# Fitting an antibody to a charged site on a Brix domain protein

The site on this target, the probable Brix domain-containing ribosomal biogenesis protein of Pyrococcus abyssi, posed a mixed chemical problem. An antibody Fv had to cover a small hydrophobic patch while accommodating the arginines, carboxylates and exposed backbone around it. Every structure and binding outcome here came from computation, not measurement.

Target sequence: MMLITTSHRPTRRTRSFGHDLERVFPNSLYMTRGKKTIQELLMEAYDRGYERLLIINVWKGNPLKMTFIKVHPDDWGYLGYLYLHGVKLQREMGFRGLNPIREDMPLVVTTAKRVGLDHLAFAQVFSELTTGKFVPRGDKSLLSIADKYNTDVLAVIERHPRGIVVNFYRLDVTKERAVGPLINVKIWIMEDGRRWDYKEAFGIKVKPRRKEGEAEEGARKDSH

Starting Fv: VH: QVELVQSGAEVKKPGESLKISCKGSGYSFTDYWIGWVRQAPGKGLEWMGYIYPGDYDTRYSPSFQGQVTISADKSISTAYLQWSSLKASDTAMYYCARHEGLVTPAFDIWGQGTLVTVSS VL: DIALTQPASVSGSPGQSITISCTGTRSDVGGYNYVSWYQQHPGKAPKLMIYEVSNRPSGVSNRFSGSKSGNTASLTISGLQAEDEADYYCSSYTSSSTYVVFGGGTKLTVL

Modelled complex:
């Protein structure tokens, strides 16, 4: 499904996040970036039969950025980007040593039962970015959705006071709670012009700041 | 039967405050978004914003951000639209509408409207 | 401000079919399947006729149908009747700063 890698010189936390995603994206592979260029990564992804290339990077002012690229020999291109408030790793949620999913099953993308229009819109967008299957939640349980679509893995779009959360369930591991990783999205942008920004969504006034950068300094790693 | 009942028509002067109401009945009030829609005389529909009474999550159209306050009191199944200082240009019909929020982003139940007239 | 584009008016004779268009962009009508249509008679509140592009709520006549192609949604009324004379508004989800956008409205006249 997806080839997952990082920017050059990733932090330990960024590598852990990439491995966590490998364990919740069916038939996906985490690959060390090394010195590879984007073109070399696209050739590797194409040769292995992956439909998407995901690049995880840390950029100045923390948080992480996720870049999704369509894999195609003649018509590859950037699909969209997630800018993150932060992530919570599977180990921080109490789960260690989960195995990658090798069975032929879809990633189902759905929502919590009570969400807004921005969550419904992002569930569709996230399914496009990941090649997941968007399934409207309604009054259904996650177990009934998983049974109907013959899957153990669900990405659930959830409300947050300052963002949109993606939380992963592996029902083969536990039916009681999410295993993670948890992704808290602050901005998402599609190359086709669709977008969402938490400052606009929550009415945070966008006034010119006269001081140095609006974001925090001290980002551990730069993206490249 | 599912119903939204709005407060009565208002005649006000510029500079006065106003708070109009929308009471829901016949359904679980905290499970659905309540939106406010303006219709100026002879004009089309404009979305002003909506609120989720379950946790008071509130969103505004940019055209109305800072112009009005949307609020709710879930204990009495009522949503509110409020101005701190009315303008003549606020003269309009104001509808509340329930957003079918499970899987359908649409306004399925509408209040009868509240006519607000602001004149000197 | 942001509005979806509808014709100002359309007309038809009883028994005919008419179509009302609603044109947006990839950021709304083209990008999402959250298009709805509302009917408003003079002095009345709007009534939901179509949701999710093509679905009818319970109690809405099957003479009303919806579709979408590219950035343009369409409401089709078949077997036009006198009571169909009203204003019609389309609506769509859009950006994070404006979640709901309406079209400018179309006045349908039955001749």
């Amino acid at each position: 499904m997806m080839l997952i890698t990082t920017s050059h010189r990733p932090t330990r936390r960024t590598r852990s996040f990439g491995h966590d995603l490998e364990r919740v994206f069916p038939n996906s592979l985490y690959m060390t970036r090394g010195k590879k260029t984007i073109q070399e990564l696209l050739m590797e992804a194409y040769d292995r039969g992956y439909e998407r290339l995901l690049i995880i990077n840390v950029w100045k002012g923390n948080p992480l950025k996720m870049t999704f690229i369509k894999v195609h020999p003649d018509d590859w291109g950037y699909l969209g980007y997630l800018y993150l408030h932060g992530v919570k790793l599977q180990r921080e949620m109490g789960f260690r040593g989960l195995n990658p999913i090798r069975e032929d099953m879809p990633l189902v993308v759905t929502t919590a039962k009570r969400v807004g229009l921005d969550h419904l819109a992002f569930a569709q967008v996230f399914s496009e970015l990941t090649t997941g299957k968007f399934v409207p939640r309604g009054d259904k349980s996650l177990l009934s959705i998983a049974d109907k679509y013959n899957t153990d893995v669900l990405a659930v779009i959830e409300r947050h006071p300052r963002g949109i959360v993606v939380n992963f369930y592996r029902l083969d591991v536990t039916k009681e709670r999410a295993v993670g990783p948890l992704i808290n999205v602050k901005i998402w942008i599609m190359e086709d012009g669709r977008r969402w920004d938490y400052k606009e969504a929550f009415g945070i006034k966008v006034k010119p700041r006269r001081k140095e950068g609006e974001a925090e300094e001290g980002a551990r790693k730069d993206s490249h | 039967q599912v119903e939204l009942v709005q407060s009565g028509a208002e005649v006000k002067k510029p500079g006065e405050s106003l708070k109009i109401s929308c009471k829901g009945s016949g359904y679980s009030f905290t499970d659905y978004w309540i939106g406010w829609v303006r219709q100026a005389p002879g004009k089309g529909l404009e979305w002003m914003g909506y609120i989720y009474p379950g946790d008071y999550d509130t969103r505004y159209s940019p055209s109305f951000q800072g112009q009005v306050t949307i609020s709710a009191d879930k204990s009495i199944s009522t949503a509110y639209l409020q101005w701190s200082s009315l303008k003549a240009s606020d003269t309009a019909m104001y509808y509340c509408a329930r957003h079918e929020g499970l899987v359908t982003p649409a306004f399925d139940i509408w209040g009868q409207g509240t006519l607000v007239t602001v004149s000197s | 401000d942001i509005a979806l584009t509808q014709p100002a008016s359309v007309s038809g004779s009883p028994g005919q079919s008419i179509t009302i268009s609603c044109t947006g962009t990839r950021s709304d009508v083209g990008g999402y399947n959250y298009v709805s249509w509302y009917q408003q008679h003079p002095g009345k509140a709007p009534k939901l006729m179509i949701y999710e592009v093509s679905n009818r709520p319970s109690g809405v006549s099957n003479r009303f149908s919806g579709s979408k192609s590219g950035n343009t949604a369409s409401l089709t009324i078949s077997g036009l009747q006198a009571e169909d004379e009203a204003d019609y508004y389309c609506s769509s989800y859009t950006s994070s700063s404006t979640y709901v956008v309406f079209g400018g409205g179309t006045k349908l006249t039955v001749l």

Numbering is sequential along each chain. Antibody residues are marked HC (heavy chain) or LC (light chain), and unmarked residues belong to the target.

## CDR-H3 and the light-chain loops

The first variant paired HC E100->S with HC L102->Y in CDR-H3 and was predicted to be beneficial. The leucine had rested against G138, whereas the tyrosine also reached K113 and R114 and formed a backbone hydrogen bond with G138. The serine grazed V115, where the glutamate had made no lasting contact. Broader coverage of this basic loop may have outweighed contacts lost at LC S96, though neither mutation was tested alone. Both entered the working design.

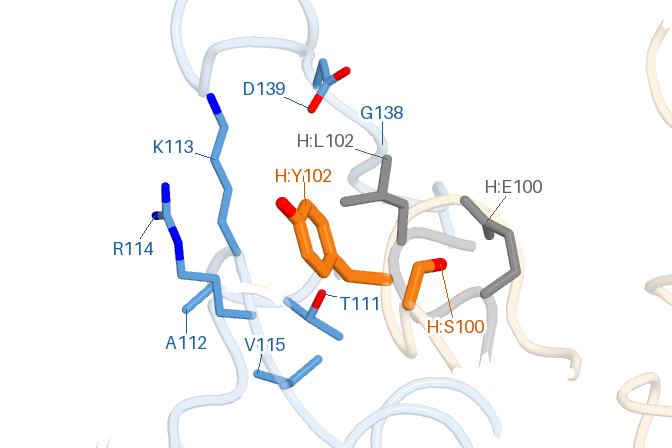
HC L102->Y and HC E100->S are shown near K113, R114, V115 and G138, with old side chains gray, new ones orange and target residues blue. The close-ups each come from a single predicted structure, whose polar contacts are dashed; the text follows the consensus of the predictions, so the two can differ.

Combining HC Y102->Q with LC S27->K in CDR-L1 and LC S95->G in CDR-L3 was predicted to be neutral. Glutamine exchanged aromatic packing for hydrogen bonds to the K113 and R114 backbone. The lysine settled against G193, while the glycine gave up a hydrogen bond to the R195 backbone. Gains and losses apparently cancelled, and the working design was unchanged.

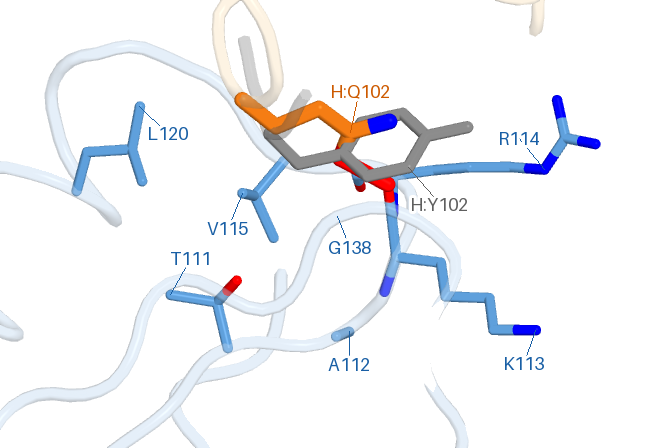
HC Y102->Q is shown with target residues K113, R114 and G138.

HC Y102->E, together with LC S96->H and LC Y99->L in CDR-L3, scored level with the working design and was not kept. Glutamate, a plausible partner for a basic loop, lay against K113, R114 and L120 and bonded to the R114 and V115 backbone, but left G138. The histidine only brushed the target, and the leucine retained D118 while losing A201.

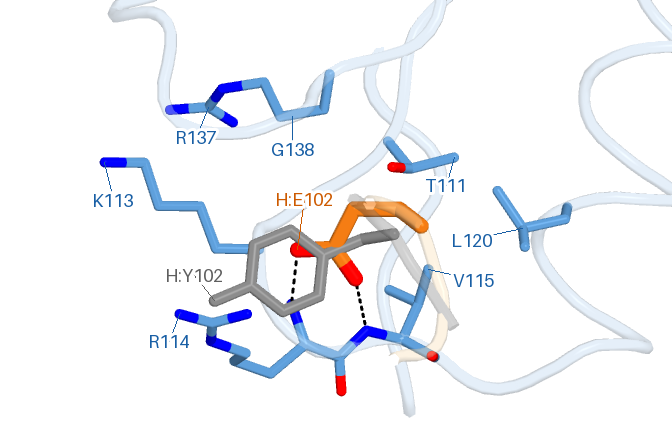
HC Y102->E appears beside target residues K113, R114, V115 and L120.

## The light-chain rim

LC S27->K with LC S97->Y came out even in the prediction and was set aside. Lysine made firmer contact with G193 than serine had, and tyrosine brought an idle CDR-L3 position against E200. Meanwhile, HC W33 and HC Y50 lost hydrogen bonds to the target backbone, which may have offset those gains.

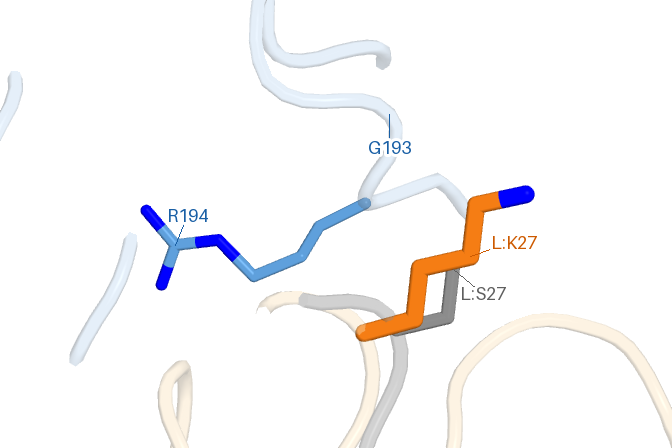
LC S27->K is shown near target residues G193 and R194.

On its own, LC S97->N was predicted to be neutral. Asparagine reached E200, and neighboring LC S96 recovered its contacts with W196, D197 and E200, while HC Y50 stopped packing against L117. The extra rim contacts brought no evident advantage, so serine stayed.

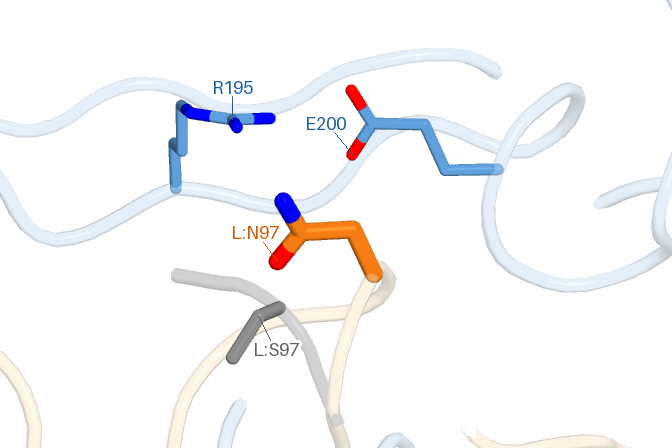
LC S97->N is drawn with target residues R195 and E200.

LC N33->T in CDR-L1 scored far below the working design. The asparagine's backbone had hydrogen-bonded to Q124, but the variant could not be placed reliably on the target, leaving no new contacts to interpret. Threonine branches close to the backbone and might have disturbed the loop's shape.

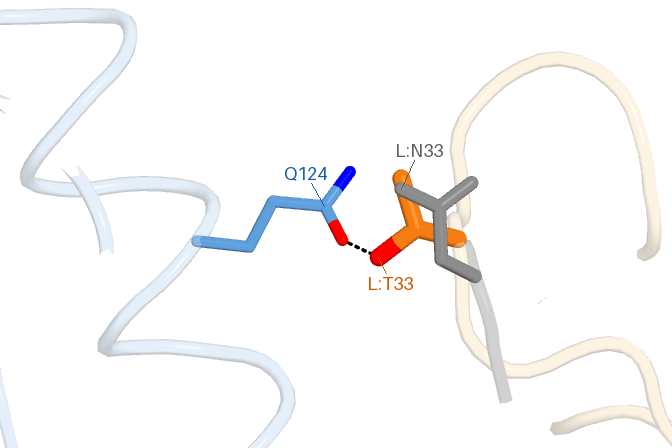
LC N33->T is shown beside target residue Q124.

## Around target R114

The next variant joined HC G54->D in CDR-H2 with HC Y102->Q and LC Y99->L, and it was predicted to stabilize the complex. Aspartate formed a salt bridge with R114 from a previously unengaged position. Glutamine bonded to the K113 and G138 backbone and lay against V115 and L120, while leucine kept the contact with D118.

The latter two mutations had each appeared in neutral variants, so the added negative charge was a plausible contributor, although it was never isolated. All three were carried forward.

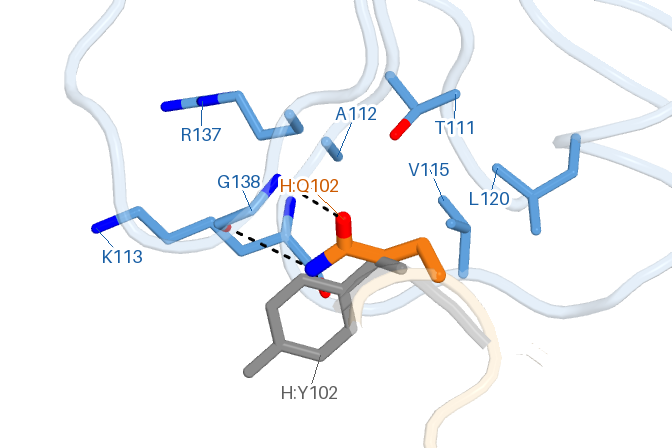
HC Y102->Q is shown among target residues K113, V115, L120 and G138.

With HC D31->W in CDR-H1, the design came out slightly behind in the prediction. Tryptophan lay against R114 but could not reproduce the aspartate's salt bridge. Aromatic rings can pair well with arginine, which may explain the small cost.

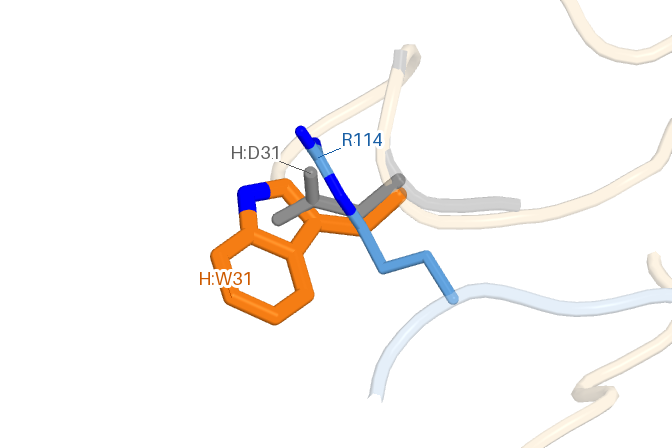
HC D31->W is drawn next to target residue R114.

## Along the target strand from D192

LC S97->N, now tested in the updated working design, was predicted to be deleterious. Unlike serine, asparagine touched and hydrogen-bonded to E200. Across the interface, however, HC D54 lost its salt bridge, and HC Q102 left V115 and L120. Because the same mutation had been neutral earlier, its effect seemed to depend on the surrounding design.

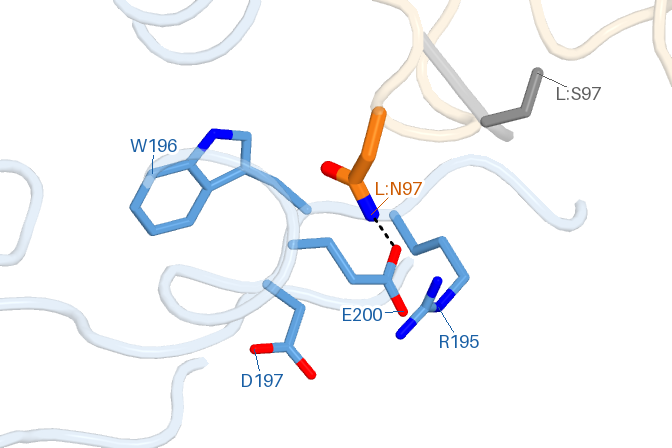
LC S97->N appears with target residues R195, W196, D197 and E200.

The pair LC S27->K and LC S95->G scored slightly above the working design and became part of it. Lysine again met G193. Glycine surrendered most of the serine's contact with R194 and R195, but adjacent LC S96 engaged W196 and the D197 backbone, perhaps because the loop was more flexible. The pair had been neutral alongside HC Y102->Q earlier, suggesting a modest benefit that depended on context.

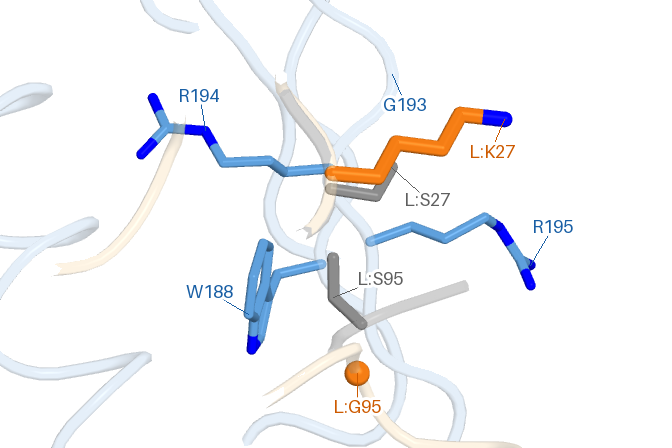
LC S95->G and LC S27->K are shown near target residues G193, R194 and R195.

LC R26->A in CDR-L1 was predicted to destabilize the complex severely. Arginine had packed against D192 and formed a salt bridge with it, whereas alanine only skimmed R194. That charge pair apparently mattered much more than any repulsion between LC R26 and nearby R194.

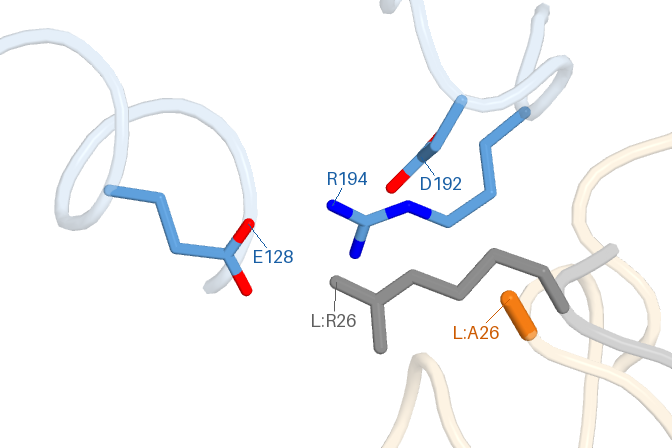
LC R26->A is drawn with target residues E128, D192 and R194.

## CDR-L3 and the central helix

A variant carrying LC T94->A, LC S97->Y and LC L99->F probably came out behind in the prediction and was not adopted. LC position 94 stayed clear of the target, and tyrosine reached E200. Phenylalanine lost the leucine's packing against D118 and scarcely met L117, a possible source of the decline.

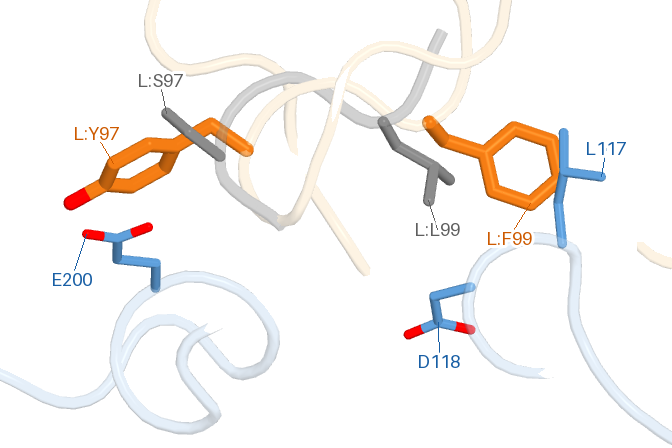
LC L99->F and LC S97->Y appear beside target residues L117, D118 and E200.

LC T94->A combined with LC S97->N was predicted to be neutral, leaving the working design as it was. Alanine, like threonine, made no lasting contact, and asparagine moved closer against E200. Once more, added contact there gave no computed gain.

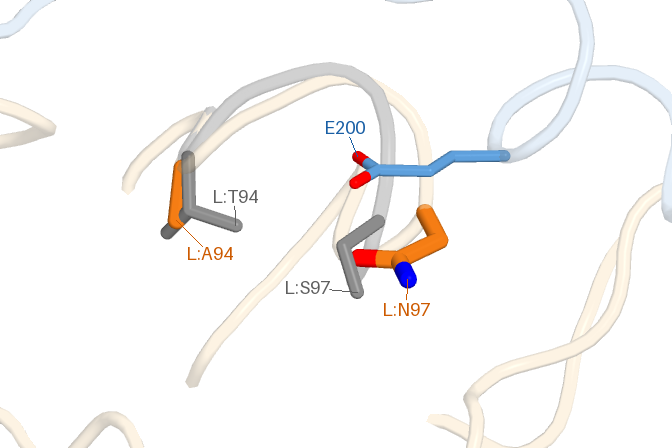
LC S97->N and LC T94->A are shown with target residue E200.

HC W33->T in CDR-H1, paired with LC Y93->F, scored far below the working design. Tryptophan had covered G116 and hydrogen-bonded to the V115 backbone, and the much smaller threonine did neither. Phenylalanine kept L117 but traded D118 and A121 for L120. Either mutation could have caused the drop, since both altered central contacts.

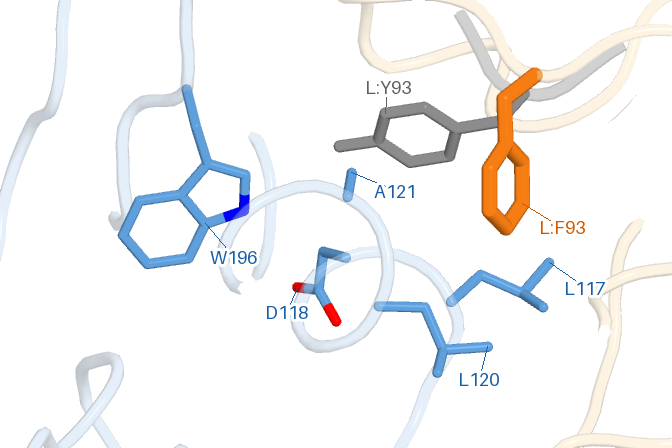
LC Y93->F is shown among target residues L117, D118, L120 and A121.

## The whole interface

The best design carried HC G54->D, HC E100->S, HC L102->Q, LC S27->K, LC S95->G and LC Y99->L. It came out far ahead of the starting Fv in the prediction, with a confidently modelled interface.

Final Fv: VH: QVELVQSGAEVKKPGESLKISCKGSGYSFTDYWIGWVRQAPGKGLEWMGYIYPDDYDTRYSPSFQGQVTISADKSISTAYLQWSSLKASDTAMYYCARHSGQVTPAFDIWGQGTLVTVSS VL: DIALTQPASVSGSPGQSITISCTGTRKDVGGYNYVSWYQQHPGKAPKLMIYEVSNRPSGVSNRFSGSKSGNTASLTISGLQAEDEADYYCSSYTGSSTLVVFGGGTKLTVL

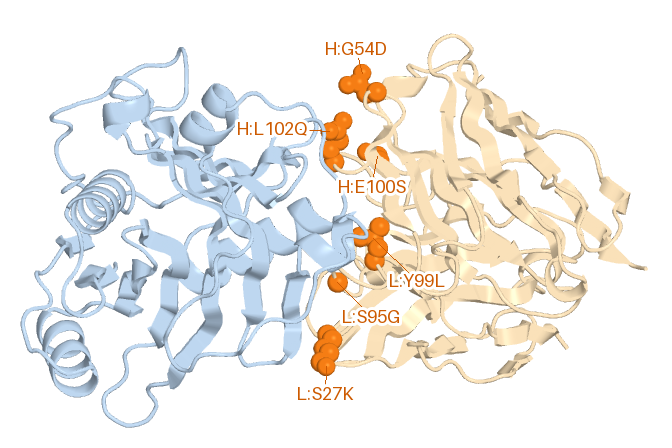
The final complex is shown with the target pale blue, the antibody pale orange and the mutated side chains as orange spheres.

The predictions favored an aromatic center flanked by complementary charges. HC W33, LC Y32, LC Y34 and LC Y93 covered the stretch from V115 to A121. Acidic HC D31, HC D55 and HC D57 met R114 and R159, while basic HC R59 and LC R26 met D118 and D192. An acid at HC position 54 fitted this pattern, although its salt bridge was not among the final contacts.

The favored combinations placed tyrosine or glutamine at HC position 102 to engage the K113 loop, and leucine at LC position 99 against D118. Lysine at LC position 27 with glycine at LC position 95 offered a slight edge. Enlarging LC S97 never gave a better variant. The predictions argued mildly against replacing HC D31 with tryptophan, and strongly against truncating LC R26, changing LC N33 to threonine, or combining HC W33->T with LC Y93->F.